The site addressed here posed a mixed chemical problem, because its helices placed long, positively charged arginines beside small alanines and larger nonpolar side chains. An antibody had to accommodate the charges while fitting closely against an uneven, partly hydrophobic surface. The target was a putative NaeI very short patch repair endonuclease from Actinomycetes, possibly a single domain of it, and the binder was an antibody Fv. All structures and all changes in binding came from computation, and none was measured.

Target sequence: MRGQARQDTAPEMALRRLLHARGKRYRVGWPVPGLARRKLDIAFTRIRVGVNVHGCFWHGCPIHATWPAANATWWRQKIEANKARDKATRAHLEDVGWTLVEVWEHEVPEDALARVLAALETASRT

Starting heavy and light variable domains: VH: EVKLEESGGGLVQPGGSMKLSCVASGFDFDDFILNWVRQSPEKGLEWVAEIWRHDDRVVTYYAESVKGRFTISSDKSKRSVYLQMNNLRAEDTGIYFCSLILGGFMYWGQGTLVTVSS VL: QAVVTQESALTTSPGETVTLTCRSSTGAITEYLLLNWVQEKPDHLFTGLIGGITNRMPGVPARFSGSLIGDKAALTITGAQTDDEAIYFCALLGSSHWVFGGGTKLTVL

Residues were numbered sequentially along each chain, without an antibody numbering scheme. In the starting model, the heavy chain lay against the target from Met13 to Ala21 and reached the neighbouring Arg25 and Tyr26, while heavy Glu50 formed a salt bridge with the target's Arg17. The light chain met the target's Leu18, Ala21 and Arg22, along with a second helical stretch from Pro109 to Leu117. Each variant was built on the running best and compared with it.

The first variant placed leucine in place of heavy Ile33, in CDR-H1, and predicted affinity was essentially unchanged. Isoleucine had packed against the target's His20 and Ala21, whereas leucine kept only His20, and heavy Trp52 lost its hydrogen bond to that histidine. The two isomers are similar in size and hydrophobicity, which may explain why the exchange was tolerated. The starting design remained the running best.

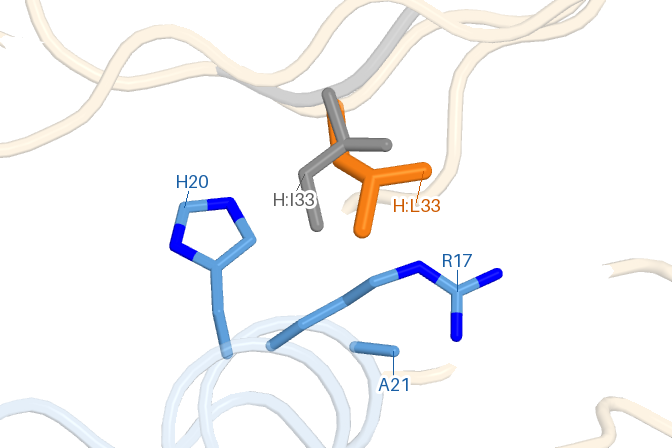
Leucine in place of heavy Ile33 near the target's Arg17, His20 and Ala21, with the old side chain in gray, the new one in orange and target residues in blue. The close-ups each come from a single predicted structure, whose polar contacts are dashed; a bond that most other predictions lack is treated as absent in the text.

Glycine in place of heavy Trp52, in CDR-H2, together with asparagine in place of heavy Gly103, in CDR-H3, gave a predicted loss. The tryptophan had lain across the target's Met13, Arg16, Arg17 and His20, while Gly103 had only grazed the target from Ala21 to Gly23. The variant could not be placed reliably on the target, so its contacts were unknown. Removal of a broad aromatic surface was a plausible cause, although the two edits were not separated. Neither was kept.

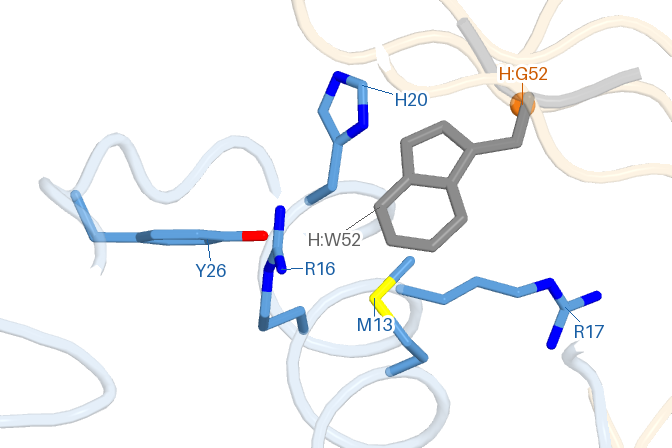
Glycine in place of heavy Trp52, laid onto the earlier design's pose, with the target's Met13, Arg16, Arg17, His20 and Tyr26.

With glutamate in place of heavy Trp52 and asparagine in place of light Ser96, in CDR-L3, predicted affinity fell sharply. The serine had made only marginal contact with the target's Arg17, and again the model settled on no dependable binding position. Glutamate might have been expected to suit the nearby arginines, but the result suggested that charge could not substitute for a ring packed along them. A contribution from the asparagine could not be excluded, and both edits were discarded.

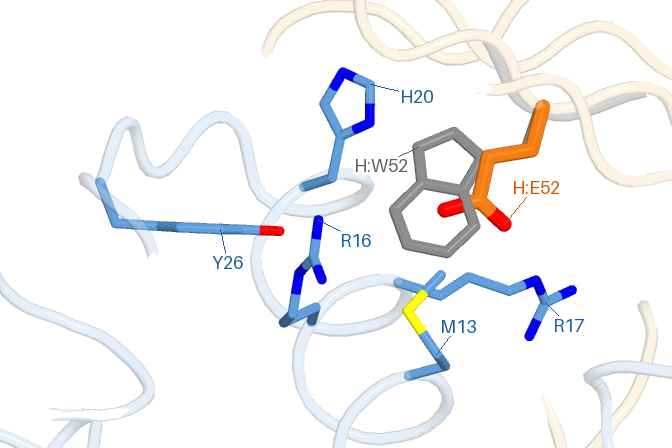
Glutamate in place of heavy Trp52, superposed on the earlier design's pose, with the target's Met13, Arg16, Arg17, His20 and Tyr26.

Arginine in place of light Tyr32, in CDR-L1, combined with leucine in place of light Gly94, in CDR-L3, left predicted affinity about level. Tyrosine had packed on the target's Ala114 and Leu117 and made a backbone hydrogen bond to Arg22, and of these arginine retained only Ala114. Leu94 formed a backbone hydrogen bond to the target's Arg17, which glycine had merely brushed. At the target's His20, heavy Asp31 gained packing and heavy Trp52 lost its hydrogen bond. Opposing effects may have cancelled, and the pair was not adopted.

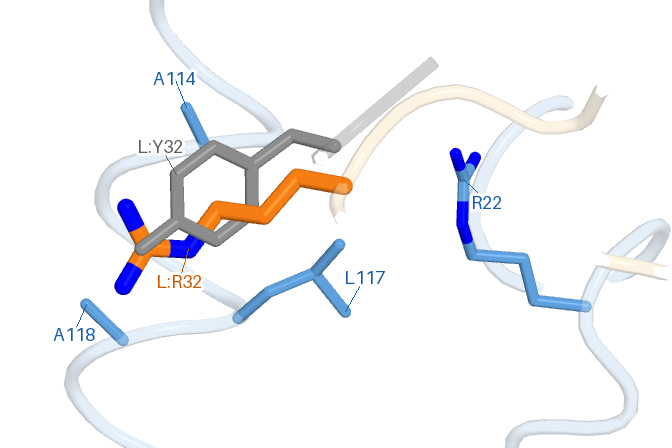
Arginine in place of light Tyr32, with the target's Arg22, Ala114, Leu117 and Ala118.

On its own, leucine in place of light Gly94 produced a predicted gain. The faint contacts of glycine with the target's Arg17, Leu18 and Glu110 again gave way to a backbone hydrogen bond with Arg17. Because the new contact used the main chain, the benefit may have come from restricting a flexible loop to a suitable shape. The comparison also implied that arginine at light position 32 had offset this benefit in the preceding variant. Leu94 was carried forward in the new running best.

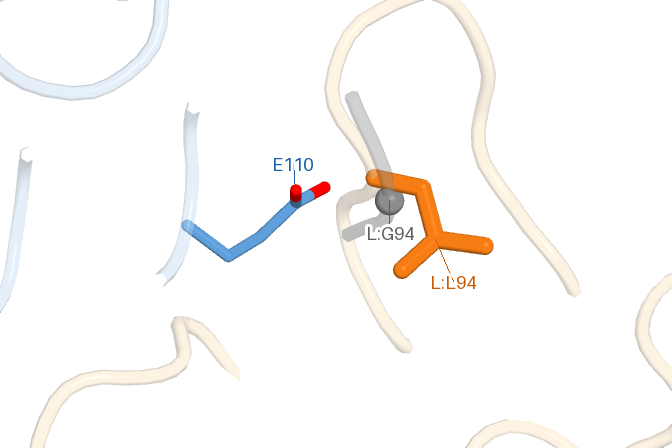
Leucine in place of light Gly94, with the target's Glu110.

Predicted affinity fell with methionine in place of light Leu34, in CDR-L1. In the running best, leucine packed on the target's Ala21. Methionine rested on Arg22 instead, and farther away heavy Arg57 lost its packing on the target's Asp8. A longer, more flexible side chain may have fitted the helix surface less snugly than a compact, branched one. The edit was rejected.

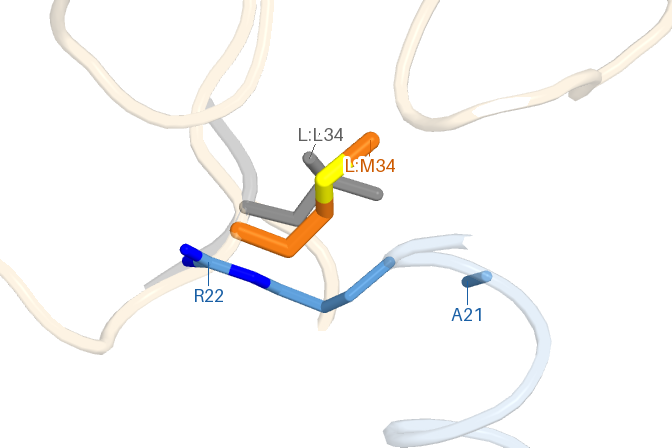
Methionine in place of light Leu34, with the target's Ala21 and Arg22.

Phenylalanine in place of heavy Trp52 raised predicted affinity. The smaller ring preserved packing on the target's Met13, Arg16, Arg17 and His20, although it could not form the hydrogen bond to His20, and heavy Asp31 also lost its hydrogen bond to that residue. Meanwhile, heavy Asp55 came to rest against the target's Val28 and heavy Val59 against Met13. The position therefore appeared to need an aromatic face more than a hydrogen-bond donor, and the reduced bulk may have let CDR-H2 settle closer. This variant became the running best.

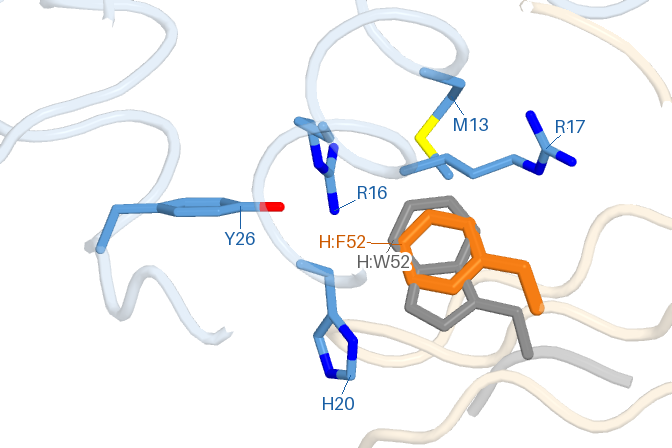
Phenylalanine in place of heavy Trp52, with the target's Met13, Arg16, Arg17, His20 and Tyr26.

The next variant had histidine in place of heavy Asp31, in CDR-H1, and lysine in place of light Leu94, and it showed no clear predicted change. Histidine, like the aspartate, only skimmed the target's His20. Lysine preserved the backbone hydrogen bond to the target's Arg17, consistent with the main chain being what mattered at position 94. Heavy Asp55 lost its packing on the target's Val28. Neither edit was retained.

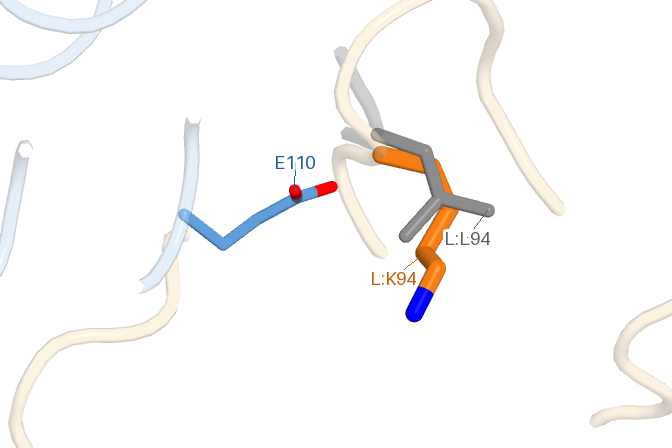
Lysine in place of light Leu94, with the target's Glu110.

A large predicted loss followed from methionine in place of heavy Phe52 together with arginine in place of light Tyr32. Methionine still packed on the target's Arg17 and His20 but no longer on Met13 or Arg16. Arginine gave up the tyrosine's contacts with the target's Arg22, Ala114 and Leu117, turning to pack on Glu110 and form a salt bridge with Asp111. That bridge did not compensate, nor did new contacts from heavy Asp31 to the target's His20 and from light Leu93 to its Arg17. Losing aromatic packing on both chains was the likely explanation, though the share of each edit was unknown. The running best stood.

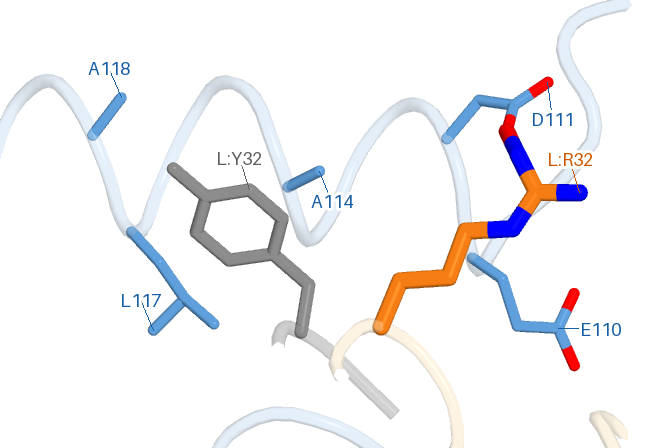
Arginine in place of light Tyr32, with the target's Glu110, Asp111, Ala114, Leu117 and Ala118.

Methionine in place of heavy Leu34, in CDR-H1, and isoleucine in place of light Leu34 together yielded a predicted gain. Heavy position 34 had no persistent target contact before or after. On the light chain, leucine now touched the target's Ala21 and Arg22, and isoleucine extended this packing to Leu18 and Leu113, spanning both helical stretches. Light Leu93 also gained packing on the target's Arg17, and light Ser96 a backbone hydrogen bond to it.

The rearrangement had apparent costs. Backbone hydrogen bonds from heavy Gly104 to the target's Ala21 and from light Tyr32 to its Arg22 disappeared, light Leu33 stopped packing on the target's Glu110, and light Glu31 approached the like-charged Glu121 of the target. Isoleucine, which branches close to the backbone, may have filled the nonpolar patch better than leucine or methionine, but an indirect effect of the heavy edit remained possible. Both edits were carried forward.

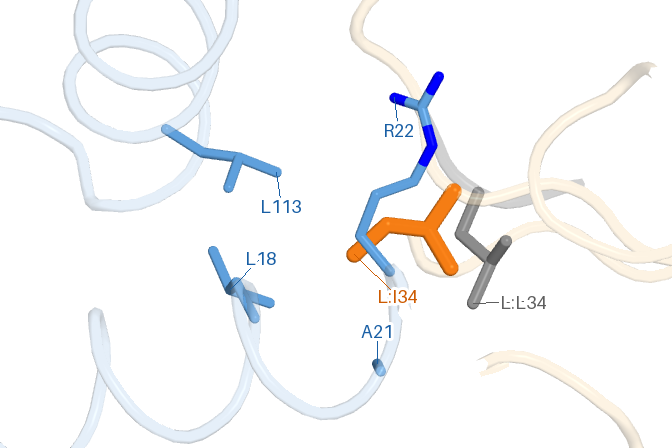
Isoleucine in place of light Leu34, with the target's Leu18, Ala21, Arg22 and Leu113.

Leucine in place of heavy Ile33, paired with isoleucine in place of light Leu93, in CDR-L3, increased predicted affinity. This time heavy Leu33 kept packing on both His20 and Ala21 of the target. Light Ile93 retained the target's Leu18 but released Arg17, against which heavy Glu50 now packed, and heavy Ile101 gained a backbone hydrogen bond to the target's His20. The heavy edit had been neutral alone in the starting design, so the improvement could have reflected the light edit, the combination or the altered surroundings. Both edits entered the running best.

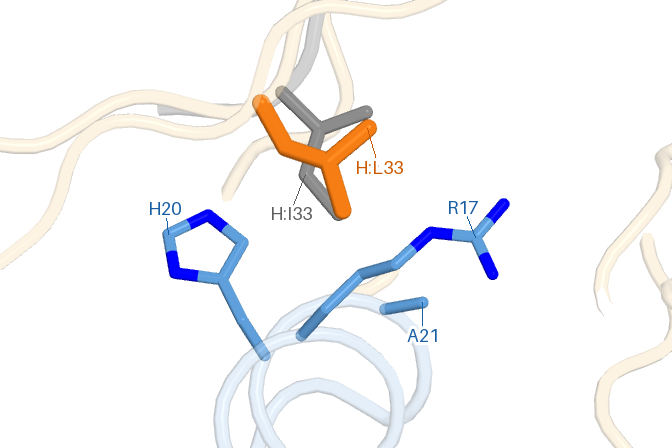
Leucine in place of heavy Ile33, with the target's Arg17, His20 and Ala21.

Glutamate in place of heavy Arg57, in CDR-H2, brought neither a clear predicted gain nor a loss. Arginine had packed on the target's Asp8 and Met13 and formed a salt bridge with Asp8. Glutamate kept Met13 and paired with the target's Arg16 instead, while heavy His54 lost its hydrogen bond to Arg16 and its packing on Val28. With partners of both signs within reach, the charge reversal seemed to trade one ion pair for another. Arg57 was retained.

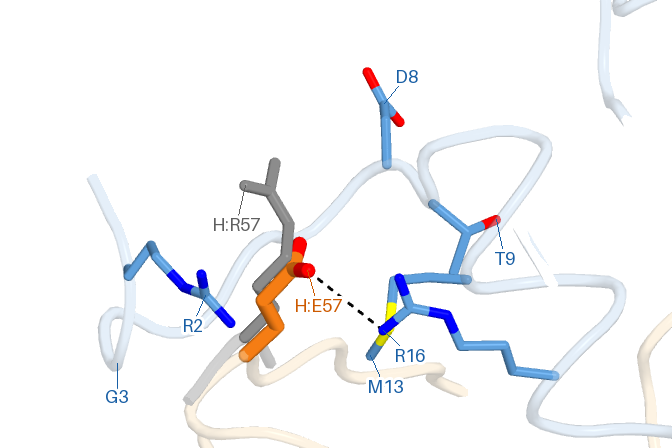
Glutamate in place of heavy Arg57, with target residues including Asp8, Thr9, Met13 and Arg16.

Aspartate in place of light Tyr32 lowered predicted affinity. Tyrosine had covered the target's Ala114, Leu117 and Ala118, whereas aspartate reached only Ala114. A short, charged side chain was probably a poor match for this nonpolar helix face, and arginine had likewise failed to maintain the packing on Leu117. The tyrosine stayed.

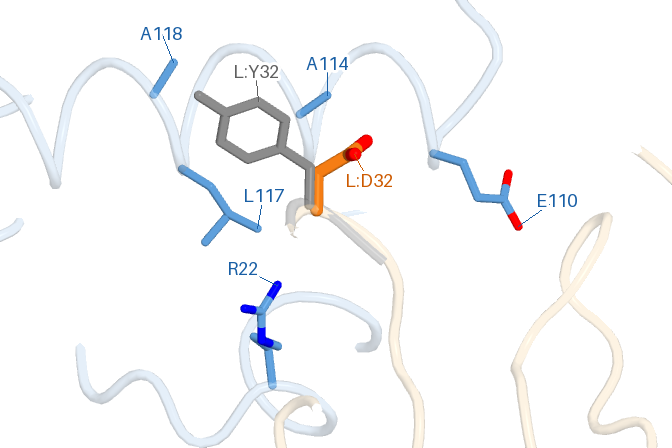
Aspartate in place of light Tyr32, with the target's Arg22, Glu110, Ala114, Leu117 and Ala118.

Predicted affinity held roughly steady with tyrosine in place of light Leu33, in CDR-L1. Both residues bonded to the target's Arg22 through the backbone, so the side chain appeared to matter little. Elsewhere, heavy Arg57 exchanged its packing and salt bridge with the target's Asp8 for packing on Thr9. The edit was not taken up.

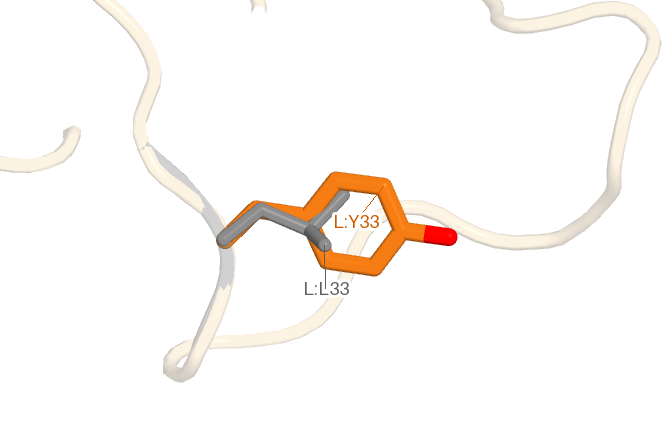
Tyrosine in place of light Leu33, with no target residue close enough to be drawn.

Leucine in place of heavy Gly103, in CDR-H3, made little difference to predicted affinity. Glycine had lightly touched the target's Gly23, and leucine packed on its Arg25. The position evidently had room for a side chain, but contact with a flexible arginine at the edge of the site may have been worth little. The running best was unchanged.

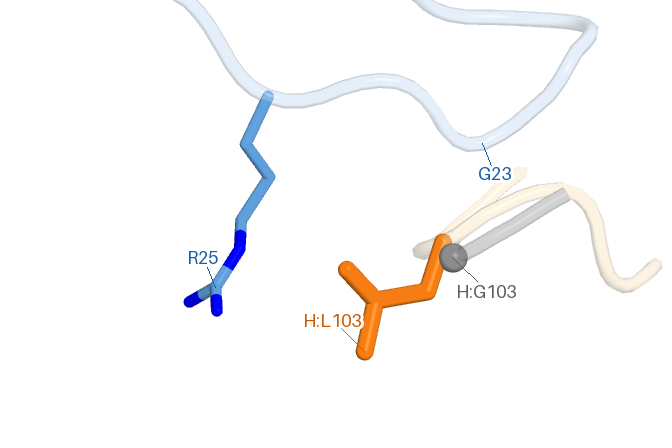
Leucine in place of heavy Gly103, with the target's Gly23 and Arg25.

The best design overall carried heavy Leu33, Met34 and Phe52 and light Ile34, Ile93 and Leu94. It showed a large predicted gain over the starting design, and its interface was modelled with confidence. The backbone hydrogen bond from light Leu94 was no longer among its contacts, although light Ser96 made one to the same target residue, Arg17.

Final sequences: VH: EVKLEESGGGLVQPGGSMKLSCVASGFDFDDFLMNWVRQSPEKGLEWVAEIFRHDDRVVTYYAESVKGRFTISSDKSKRSVYLQMNNLRAEDTGIYFCSLILGGFMYWGQGTLVTVSS VL: QAVVTQESALTTSPGETVTLTCRSSTGAITEYLILNWVQEKPDHLFTGLIGGITNRMPGVPARFSGSLIGDKAALTITGAQTDDEAIYFCALILSSHWVFGGGTKLTVL

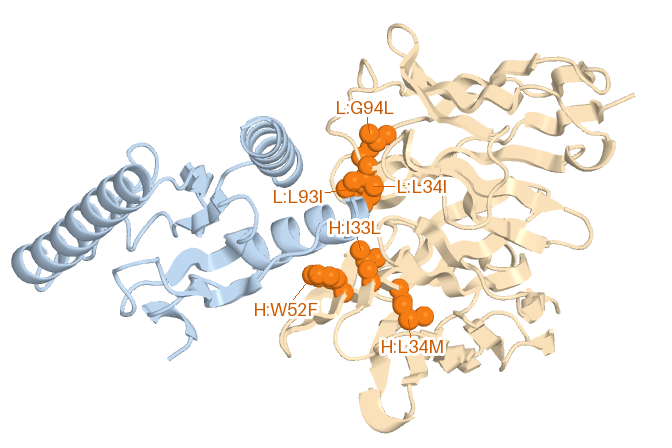
The whole final complex, with the target in pale blue, the binder in pale orange and side chains that differ from the start as orange spheres.

Taken together, the predictions favored close, largely nonpolar packing on the target's helices. Heavy position 52 was best served by an aromatic ring across the target's Met13, Arg16, Arg17 and His20, with phenylalanine preferred to tryptophan. Light position 32 favored tyrosine over the target's Ala114, Leu117 and Ala118. Branched aliphatic residues suited the surface between these rings, with light Ile34 on the target's Leu18, Ala21, Arg22 and Leu113, light Ile93 on Leu18, and heavy Leu33 on His20 and Ala21. Polar support came from the salt bridge between heavy Glu50 and the target's Arg17, and from backbone hydrogen bonds made by CDR-L1, CDR-L3 and CDR-H3, with leucine or lysine appearing preferable to glycine at light position 94. Heavy positions 31, 57 and 103 and light position 33 tolerated the replacements tried. The predictions argued against methionine at light position 34, charged residues at light position 32 and, on the evidence of paired edits, removal of the ring at heavy position 52. New salt bridges brought no predicted gain in the variants that formed them.